Scientist: The target is a putative radical SAM protein from Eubacteriales: MSELNQIKPVWIEFGLQTIHEKTADFIRREFSLACYETAVTALHTCKIPVITHVILGLPGETKQDMLDTVNYVAHSTVSGVKLQLLHVLSDTDLADYYEQHPFPLFTLEEYCDFIADCLELLPPSMVVHRITGDGPRALLLAPRWSTDKKRVLNTIRKRLQERKTYQGSKFQS

The starting design is a 77-residue minibinder: HRRDEEEEIEEIVDVIKRALRILAEASKGRGSSFVIIVSFRSKDEIVRIDLSALHSEDDIREFARELRRRLREAARQ

Predicted starting complex, target first:
């Protein structure tokens, strides 16, 4: 009886991506930050877990812009976050834009260092579901190094060890 | 048991229907759409929802019927 009540909680995932409205407009996110915040608060009150998606490396965003988004999520009521490296995938509007207006992309080392920065800001209790990019490998135009997911994850772990740091080490409640 | 599976599916559908009502209210008057990803931990299935298509309780009921169908199929795989 109680086993059925404990089995397999359902959760909702939101594509927030960024808190910066200029960037949100560029990626055509169809809801405001205020709408997102209202929804997340109401879902939390109803005890529905939320995982928020963040894209790292969007055109026009600085590292501080991205850390602002990560810090915003860190102080929210969501249960987890997906940190997604920006992938330029063929047959997308982003690919067309990138071809005509190349913008800088993370190198492997820059990304792994930046992920360490992000993890330091996230509370220890927050689940980090993804720290790599998304999308089919066959469509990936850039960055190419992200196809080696084992190397990326190992490099991140190595950087955390070298830095002697951990998730939540700089989280200020 | 098959009955236990159906009870689990109905609990999931009920939670999602409540979430959709919350989200529809949060987006009130904006003409906004959300993409909501619904994931089962034991399955890799992702159900994507465009809130711009959910204008009434009838729309939510139609979504719930489709969600039940997908969950039953996923449980058989």
């Amino acid at each position: 009886m109680s086993e059925l009540n404990q089995i397999k909680p359902v959760w909702i995932e939101f594509g927030l991506q960024t808190i910066h409205e200029k960037t949100a407009d560029f990626i055509r996110r169809e809801f405001s930050l205020a709408c997102y915040e209202t929804a997340v608060t109401a879902l939390h009150t109803c005890k529905i877990p939320v995982i928020t998606h963040v894209i790292l490396g969007l055109p026009g965003e600085t590292k501080q812009d991205m850390l602002d988004t990560v810090n915003y999520v860190a102080h929210s009521t969501v249960s987890g976050v997906k940190l997604q490296l920006l992938h330029v995938l063929s047959d997308t509007d982003l690919a067309d834009y990138y071809e005509q207006h190349p913008f800088p992309l993370f190198t492997l080392e820059e990304y792994c260092d930046f992920i360490a920065d992000c993890l330091e800001l996230l509370p220890p209790s927050m689940v980090v579901h993804r720290i790599t990019g998304d999308g089919p490998r066959a469509l990936l135009l850039a960055p190419r190094w992200s196809t080696d997911k084992k190397r990326v994850l190992n490099t991140i772990r190595k950087r955390l060890q070298e830095r002697k740091t951990y998730q939540g080490s700089k989280f200020q409640s | 048991h098959r009955r236990d599976e159906e009870e689990e599916i109905e609990e999931i559908v009920d939670v999602i229907k409540r979430a959709l009502r919350i989200l529809a209210e949060a987006s009130k008057g904006r003409g906004s759409s959300f993409v909501i990803i619904v994931s089962f931990r034991s399955k890799d299935e992702i159900v994507r929802i465009d809130l711009s298509a959910l204008h009434s309780e009838d729309d939510i009921r139609e979504f719930a019927r489709e969600l039940r169908r997908r969950l039953r199929e996923a449980a058989r795989q």

Where do they meet?

Colleague: The binder's first helix lies against the target's Val10, Phe14, Ile48 and helical residues from Thr38 to Cys46. A binder loop reaches the target's Phe31 and Cys35, and the following strand runs beside target residues Trp11 to Glu13. All structures and binding outcomes here are in silico predictions, not measurements.

Scientist: Were the binder to carry Val15→Arg, how would it fare against the starting design, our incumbent?

Colleague: Likely better, so it becomes the incumbent. Valine rests against the target's Ile48, while arginine only grazes Ile48 and Val10. Those contacts don't explain the gain.

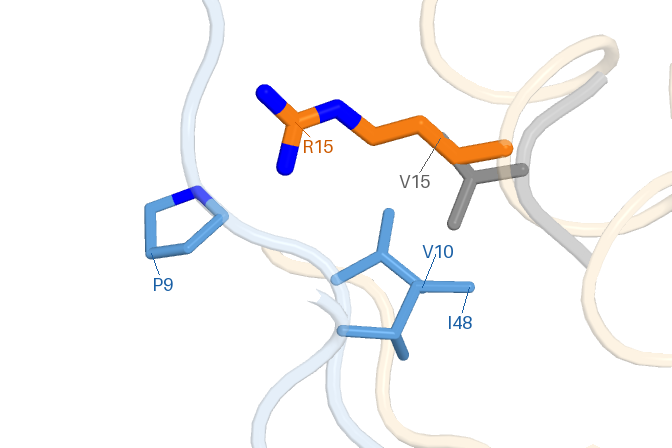
Val15→Arg near the target's Pro9, Val10 and Ile48, with the old side chain gray, the new one orange and target residues blue. Throughout, dashed lines are the polar contacts of just the one model drawn; only those that persist from model to model count as bonds in the text.

Scientist: Is binding gained or reduced with Ile16→Met + Gly31→Lys + Ile37→Met?

Colleague: Neither; predicted binding is about unchanged, and the incumbent stays. Met16 trades the target's Val10 for Ile12 and Ile48, and Lys31 only skims the surface. Met37 loses side-chain contact with the target's Glu13 but keeps the backbone hydrogen bond to Trp11, which needs no particular side chain.

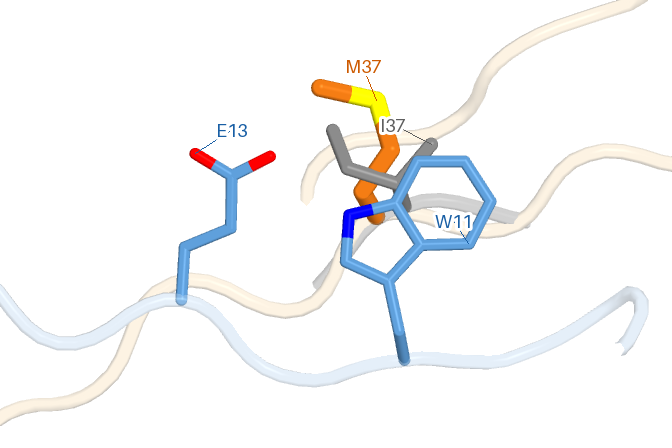
Ile37→Met beside the target's Trp11 and Glu13.

Scientist: What does Glu11→Asp + Leu23→Gln + Phe34→Asp + Val35→Leu do to the interaction?

Colleague: It is predicted to loosen it greatly, leaving no reliable bound arrangement. In the incumbent, Leu23 meets the target's Ala39, and Phe34 covers its Ile12 and Phe14. Polar groups are costly to bury against such nonpolar residues, so those two substitutions are my suspects, though neither is isolated.

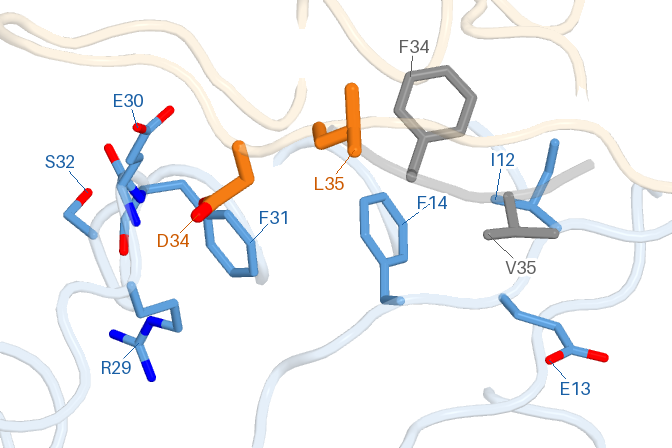
Phe34→Asp + Val35→Leu laid onto the earlier pose, near the target's Ile12, Glu13, Phe14 and Phe31.

Scientist: Would you label Ala26→Ile + Ser32→Leu + Arg41→Pro a gain, a loss or neutral?

Colleague: A predicted gain, and all three carry forward. Leu32 reaches the target's Phe14 as well as the Phe31 that serine touched. Ile26 stays against the target's Thr38, and position 41 has no lasting contact either way. More nonpolar coverage plausibly helps, but the credit belongs to the set.

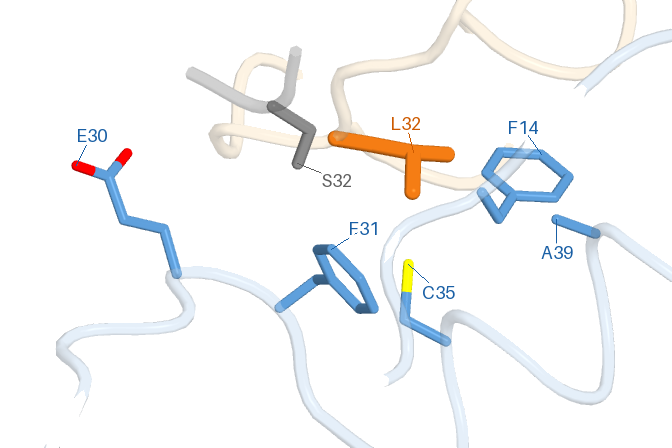
Ser32→Leu near the target's Phe14, Phe31 and Cys35.

Scientist: Is Leu32→Glu + Ser33→Asn + Phe34→Leu + Ser39→Ala neutral for binding?

Colleague: No, it's predicted to be beneficial, and this mutant takes over. The binder shifts, its strand sliding two residues along the target's. Ala39 now pairs backbones with the target's Trp11, where serine paired with Pro9, and binder Ile37 moves from the target's Trp11 to Glu13.

Scientist: And in the loop?

Colleague: Glu32 leaves the target's phenylalanines to hydrogen-bond with its Ser32, and Asn33 bonds to its Glu30. Leu34 nestles against the target's Phe14, Phe31 and Cys35, while binder Arg30 gains the target's Ala34 and Cys35. Polar groups find partners and leucine covers the oily patch, though no single substitution can be credited.

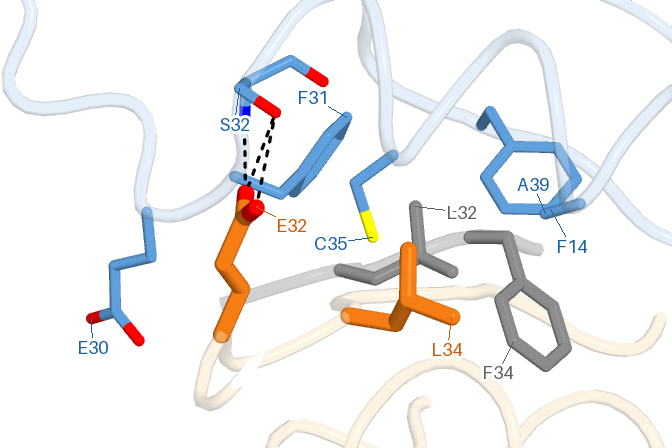
Leu32→Glu + Phe34→Leu, with the old binder laid onto the new pose, near the target's Phe14, Phe31, Ser32 and Cys35.

Scientist: Does binding rise after Leu34→Pro + Val38→Gly?

Colleague: No, predicted binding falls steeply, with no dependable placement of the binder. Proline probably cannot fill leucine's spot against the target's Phe14, Phe31 and Cys35. Val38 only brushes the target, but glycine tends to destabilize strands, so either could be responsible.

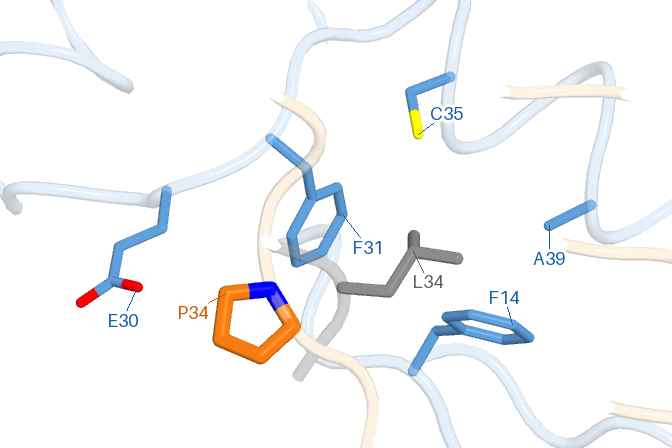
Leu34→Pro laid onto the earlier pose, near the target's Phe14, Phe31 and Cys35.

Scientist: How would Leu34→Asn + Ile36→Val fare against the incumbent?

Colleague: Likely far worse, and no convincing complex forms. Asparagine would put a polar amide in leucine's nonpolar niche, while valine shortens a side chain lying on the target's Ile12 and Phe14. The first looks more disruptive, but this mutant cannot separate them.

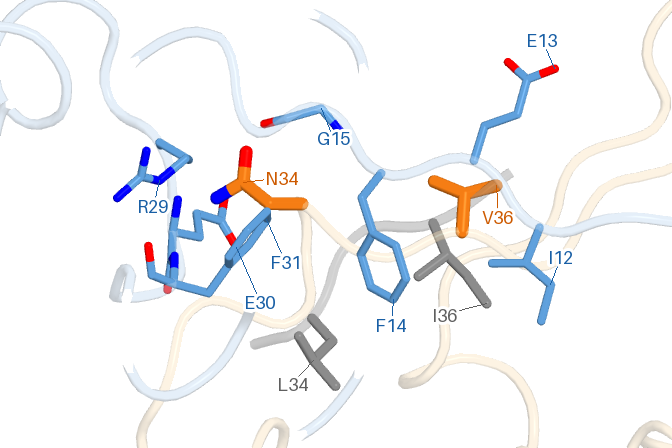
Leu34→Asn + Ile36→Val laid onto the earlier pose, near the target's Ile12, Phe14 and Phe31.

Scientist: Is binding gained or reduced with Leu34→Met?

Colleague: Neither, by prediction, so leucine stays. Methionine keeps the target's Phe14, Phe31 and Cys35 and also reaches its Ala39. The niche seems to accept another flexible hydrophobic side chain without rewarding the extra reach.

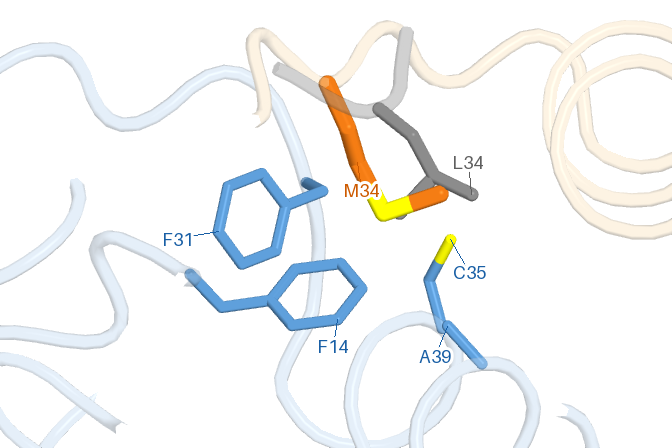
Leu34→Met among the target's Phe14, Phe31, Cys35 and Ala39.

Scientist: What does Phe40→Tyr do to the interaction?

Colleague: It loosens the modelled interaction, so phenylalanine stays. Both rings, on the binder's strand, lie against the target's Val10. The added hydroxyl may be awkward to accommodate there, but the contacts don't show why.

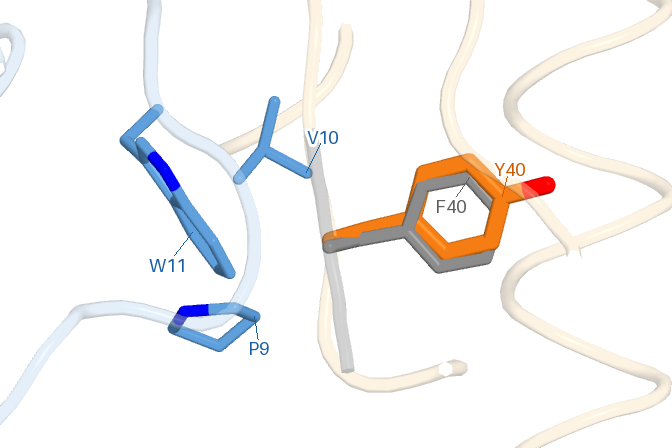
Phe40→Tyr beside the target's Pro9, Val10 and Trp11.

Scientist: Gain, loss or neutral for Leu23→Arg + Asn33→Ser?

Colleague: A large predicted loss, with no trustworthy docking. Leu23 sits among the target's Phe14, Ala39 and Leu43, where arginine would probably bury an unpartnered charge. Serine may also give up Asn33's hydrogen bond to the target's Glu30, so the blame could be shared.

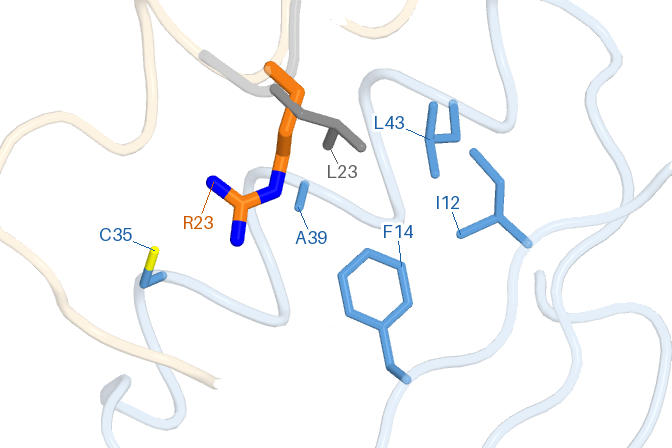
Leu23→Arg laid onto the earlier pose, near the target's Phe14, Ala39 and Leu43.

Scientist: Is Ile26→Lys a neutral change?

Colleague: No, it's predicted to be highly detrimental. Isoleucine covers the target's Thr38 and Ala39, while lysine keeps only Thr38. Binder Arg30 and Ile16 also lose their hold on the target, and new contacts elsewhere don't compensate. I infer that a long, charged side chain disturbs how the two helices sit together.

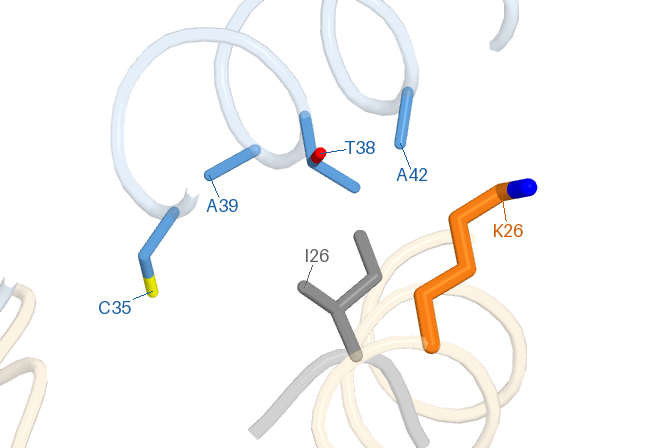
Ile26→Lys facing the target's Cys35, Thr38, Ala39 and Ala42.

Scientist: Does binding rise after Ile36→Val alone?

Colleague: Yes, it's predicted to rise, giving a new incumbent. Valine keeps the target's Ile12 and releases Phe14. Meanwhile, binder Arg15 gains a hydrogen bond to the backbone of the target's Lys47, and binder Arg48 meets the target's Glu13. The smaller side chain may let the binder settle better. This also points to asparagine as the trouble in Leu34→Asn + Ile36→Val.

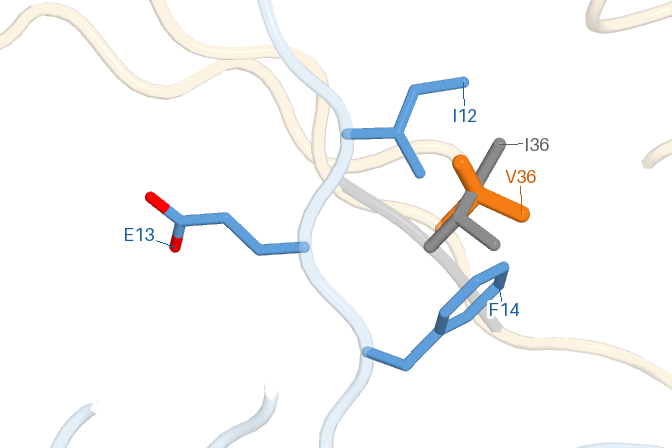
Ile36→Val beside the target's Ile12, Glu13 and Phe14.

Scientist: How would the binder fare with Asp4→Glu + Glu5→Thr?

Colleague: Likely on par with the incumbent, which stays. Both positions lie early in the first helix and have no persistent contact with the target, before or after.

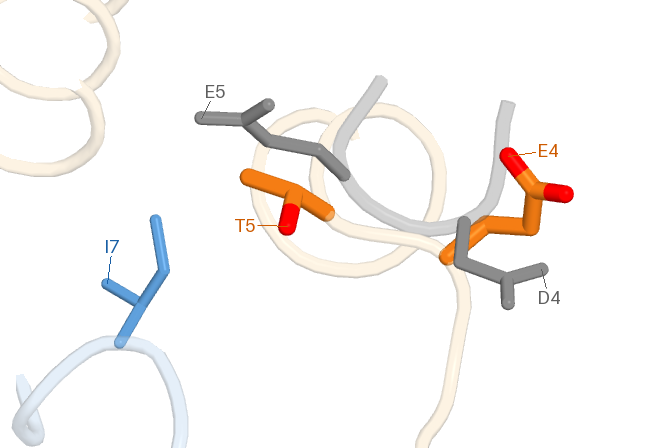
Asp4→Glu + Glu5→Thr, with the target's Ile7.

Scientist: Is binding gained or reduced with Asn33→Ile + Ile37→His + Ala39→Met + Arg48→Tyr?

Colleague: Greatly reduced in the prediction. Ile33 touches the target's Glu30 but cannot make asparagine's hydrogen bond. Tyr48 forfeits arginine's salt bridge to the target's Glu13, and His37 loses side-chain contact with that glutamate, which Met39 now touches. The strand pairing survives, but binder Arg15 loses its hydrogen bond and binder Leu23 leaves the target's Phe14. The damage may be cumulative.

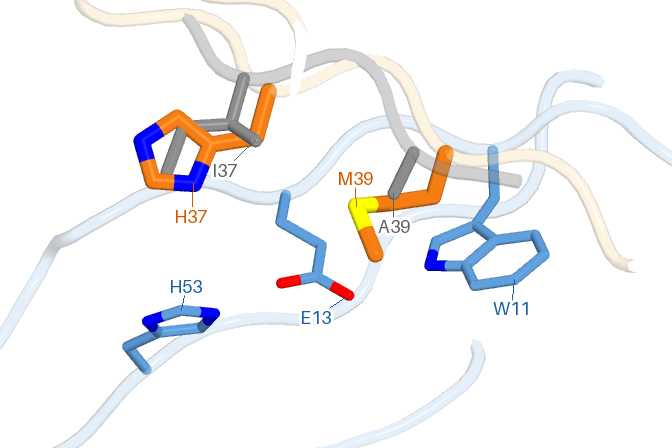
Ile37→His + Ala39→Met near the target's Trp11, Glu13 and His53.

Scientist: What does His1→Ser do to the interaction?

Colleague: Nothing notable; the predicted interaction holds, and histidine stays. Neither residue at this tip of the binder engages the target steadily.

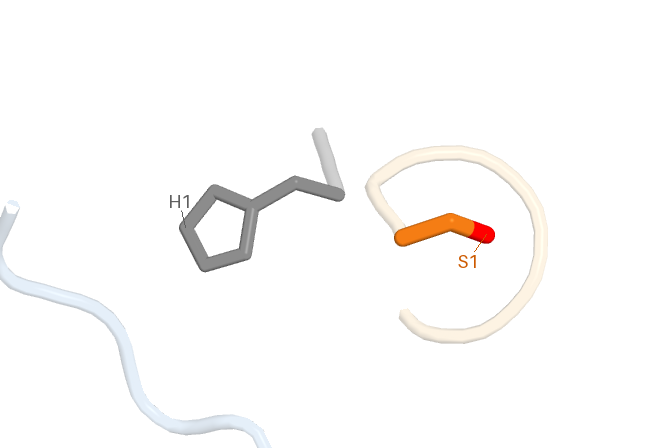
His1→Ser, with no target residue close enough to be drawn.

Scientist: How would you label Glu5→Thr + Glu10→Asp + Arg48→Glu?

Colleague: Neutral by prediction, so none is kept. Positions 5 and 10 stay clear of the target. Arg48, on the binder's second strand, forms a salt bridge with the target's Glu13 but sits near its positive Lys82. Glutamate reverses this, pairing with Lys82 and facing Glu13's like charge. Either way, one attraction comes with one repulsion, which may explain the tie. Binder Asn33 also gains a backbone hydrogen bond to the target's Glu30, without evident benefit.

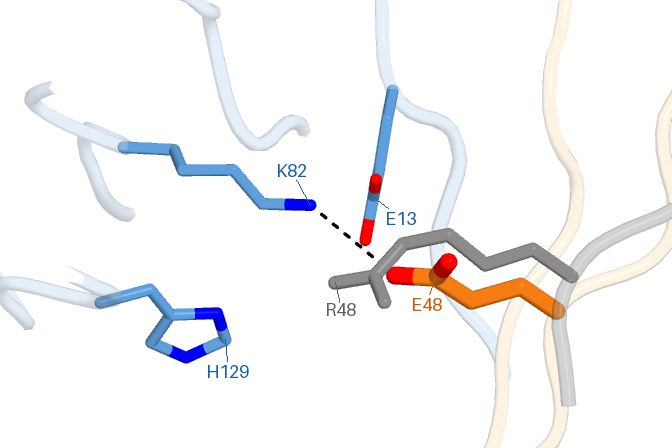
Arg48→Glu near the target's Glu13, Lys82 and His129.

Scientist: Is Arg15→Leu + Arg18→Met + Leu34→Asn neutral for binding?

Colleague: No, it's expected to be severely detrimental, leaving no credible bound structure. Leucine cannot make Arg15's side-chain hydrogen bond to the target's Lys47 backbone, whereas Arg18 has no regular contact to lose. Asparagine again replaces Leu34, here lying against the target's Phe31, Cys35 and Ala39. That makes it a likely culprit, though not necessarily the only one.

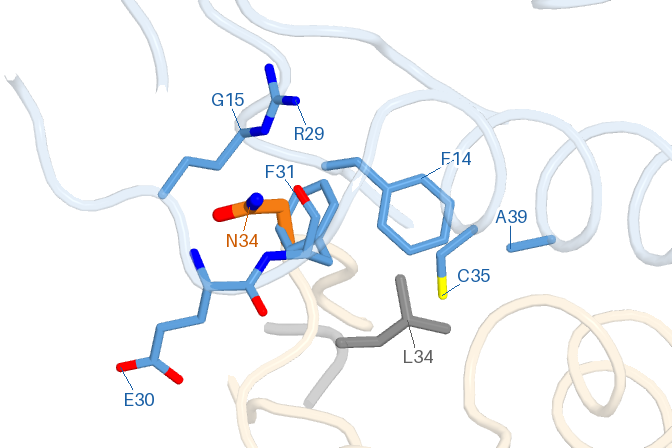
Leu34→Asn laid onto the earlier pose, near the target's Phe14, Phe31, Cys35 and Ala39.

Scientist: Does binding rise after Val35→Pro + Ala64→Val?

Colleague: Yes, predicted binding rises, and both are kept. Val35 only skims the target, whereas proline settles against its Phe31, although binder Leu34 lets go of the target's Ala39. Proline suits an aromatic neighbor and may stiffen the loop. Position 64, in the second helix, has no steady target contact either way, but an indirect contribution can't be excluded.

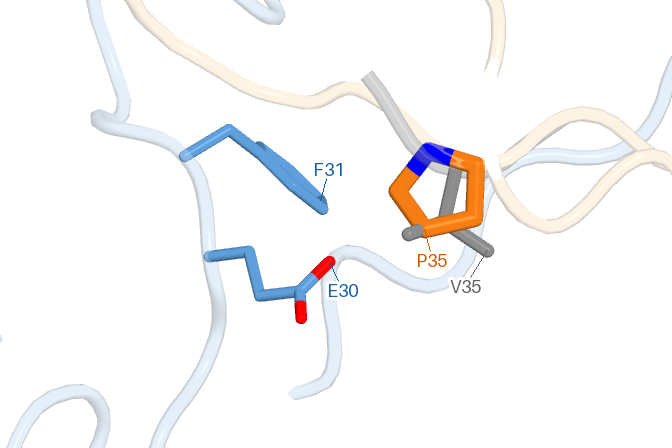
Val35→Pro beside the target's Glu30 and Phe31.

Scientist: Which design is best overall?

Colleague: That last mutant, predicted to bind far better than the start, with a confidently modelled interface: HRRDEEEEIEEIVDRIKRALRILAEISKGRGENLPVIVAFPSKDEIVRIDLSALHSEDDIREFVRELRRRLREAARQ

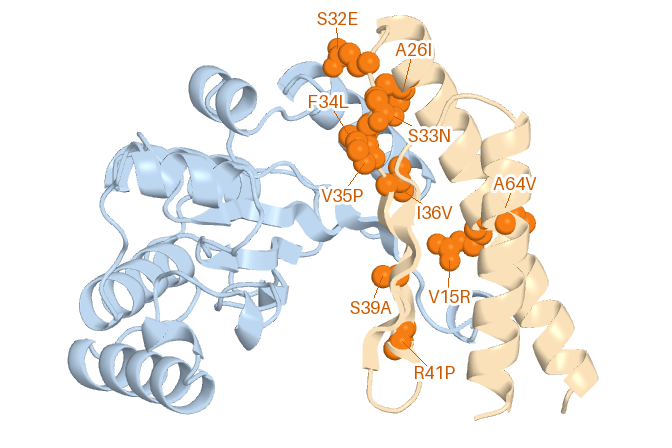
The whole final complex, with the target pale blue, the binder pale orange and side chains that differ from the start as orange spheres.

Scientist: So what does this target want from a binder?

Colleague: The predictions favor a hydrophobic core: leucine or methionine at binder position 34 against the target's Phe14, Phe31 and Cys35, with binder Leu23 and Ile26 against the target's helix around Ala39. They also favor a strand whose positions 37 and 39 pair backbones with the target's Glu13 and Trp11. Along it, valine beats isoleucine at 36, and phenylalanine beats tyrosine at 40.

Around that core, they favor arginine at binder position 15, bonding to the target's Lys47 backbone. Binder Glu32 and Asn33, which hydrogen-bond to the target's Ser32 and Glu30, and binder Pro35 against its Phe31 are favored too, though only as parts of combined changes. Position 48 appears to accept either charge, and the substitutions near the binder's amino terminus make little difference.

The things to avoid are lysine at 26 and, judging from combined mutants, polar or charged side chains at 23 and 34, and proline at 34 together with glycine at 38.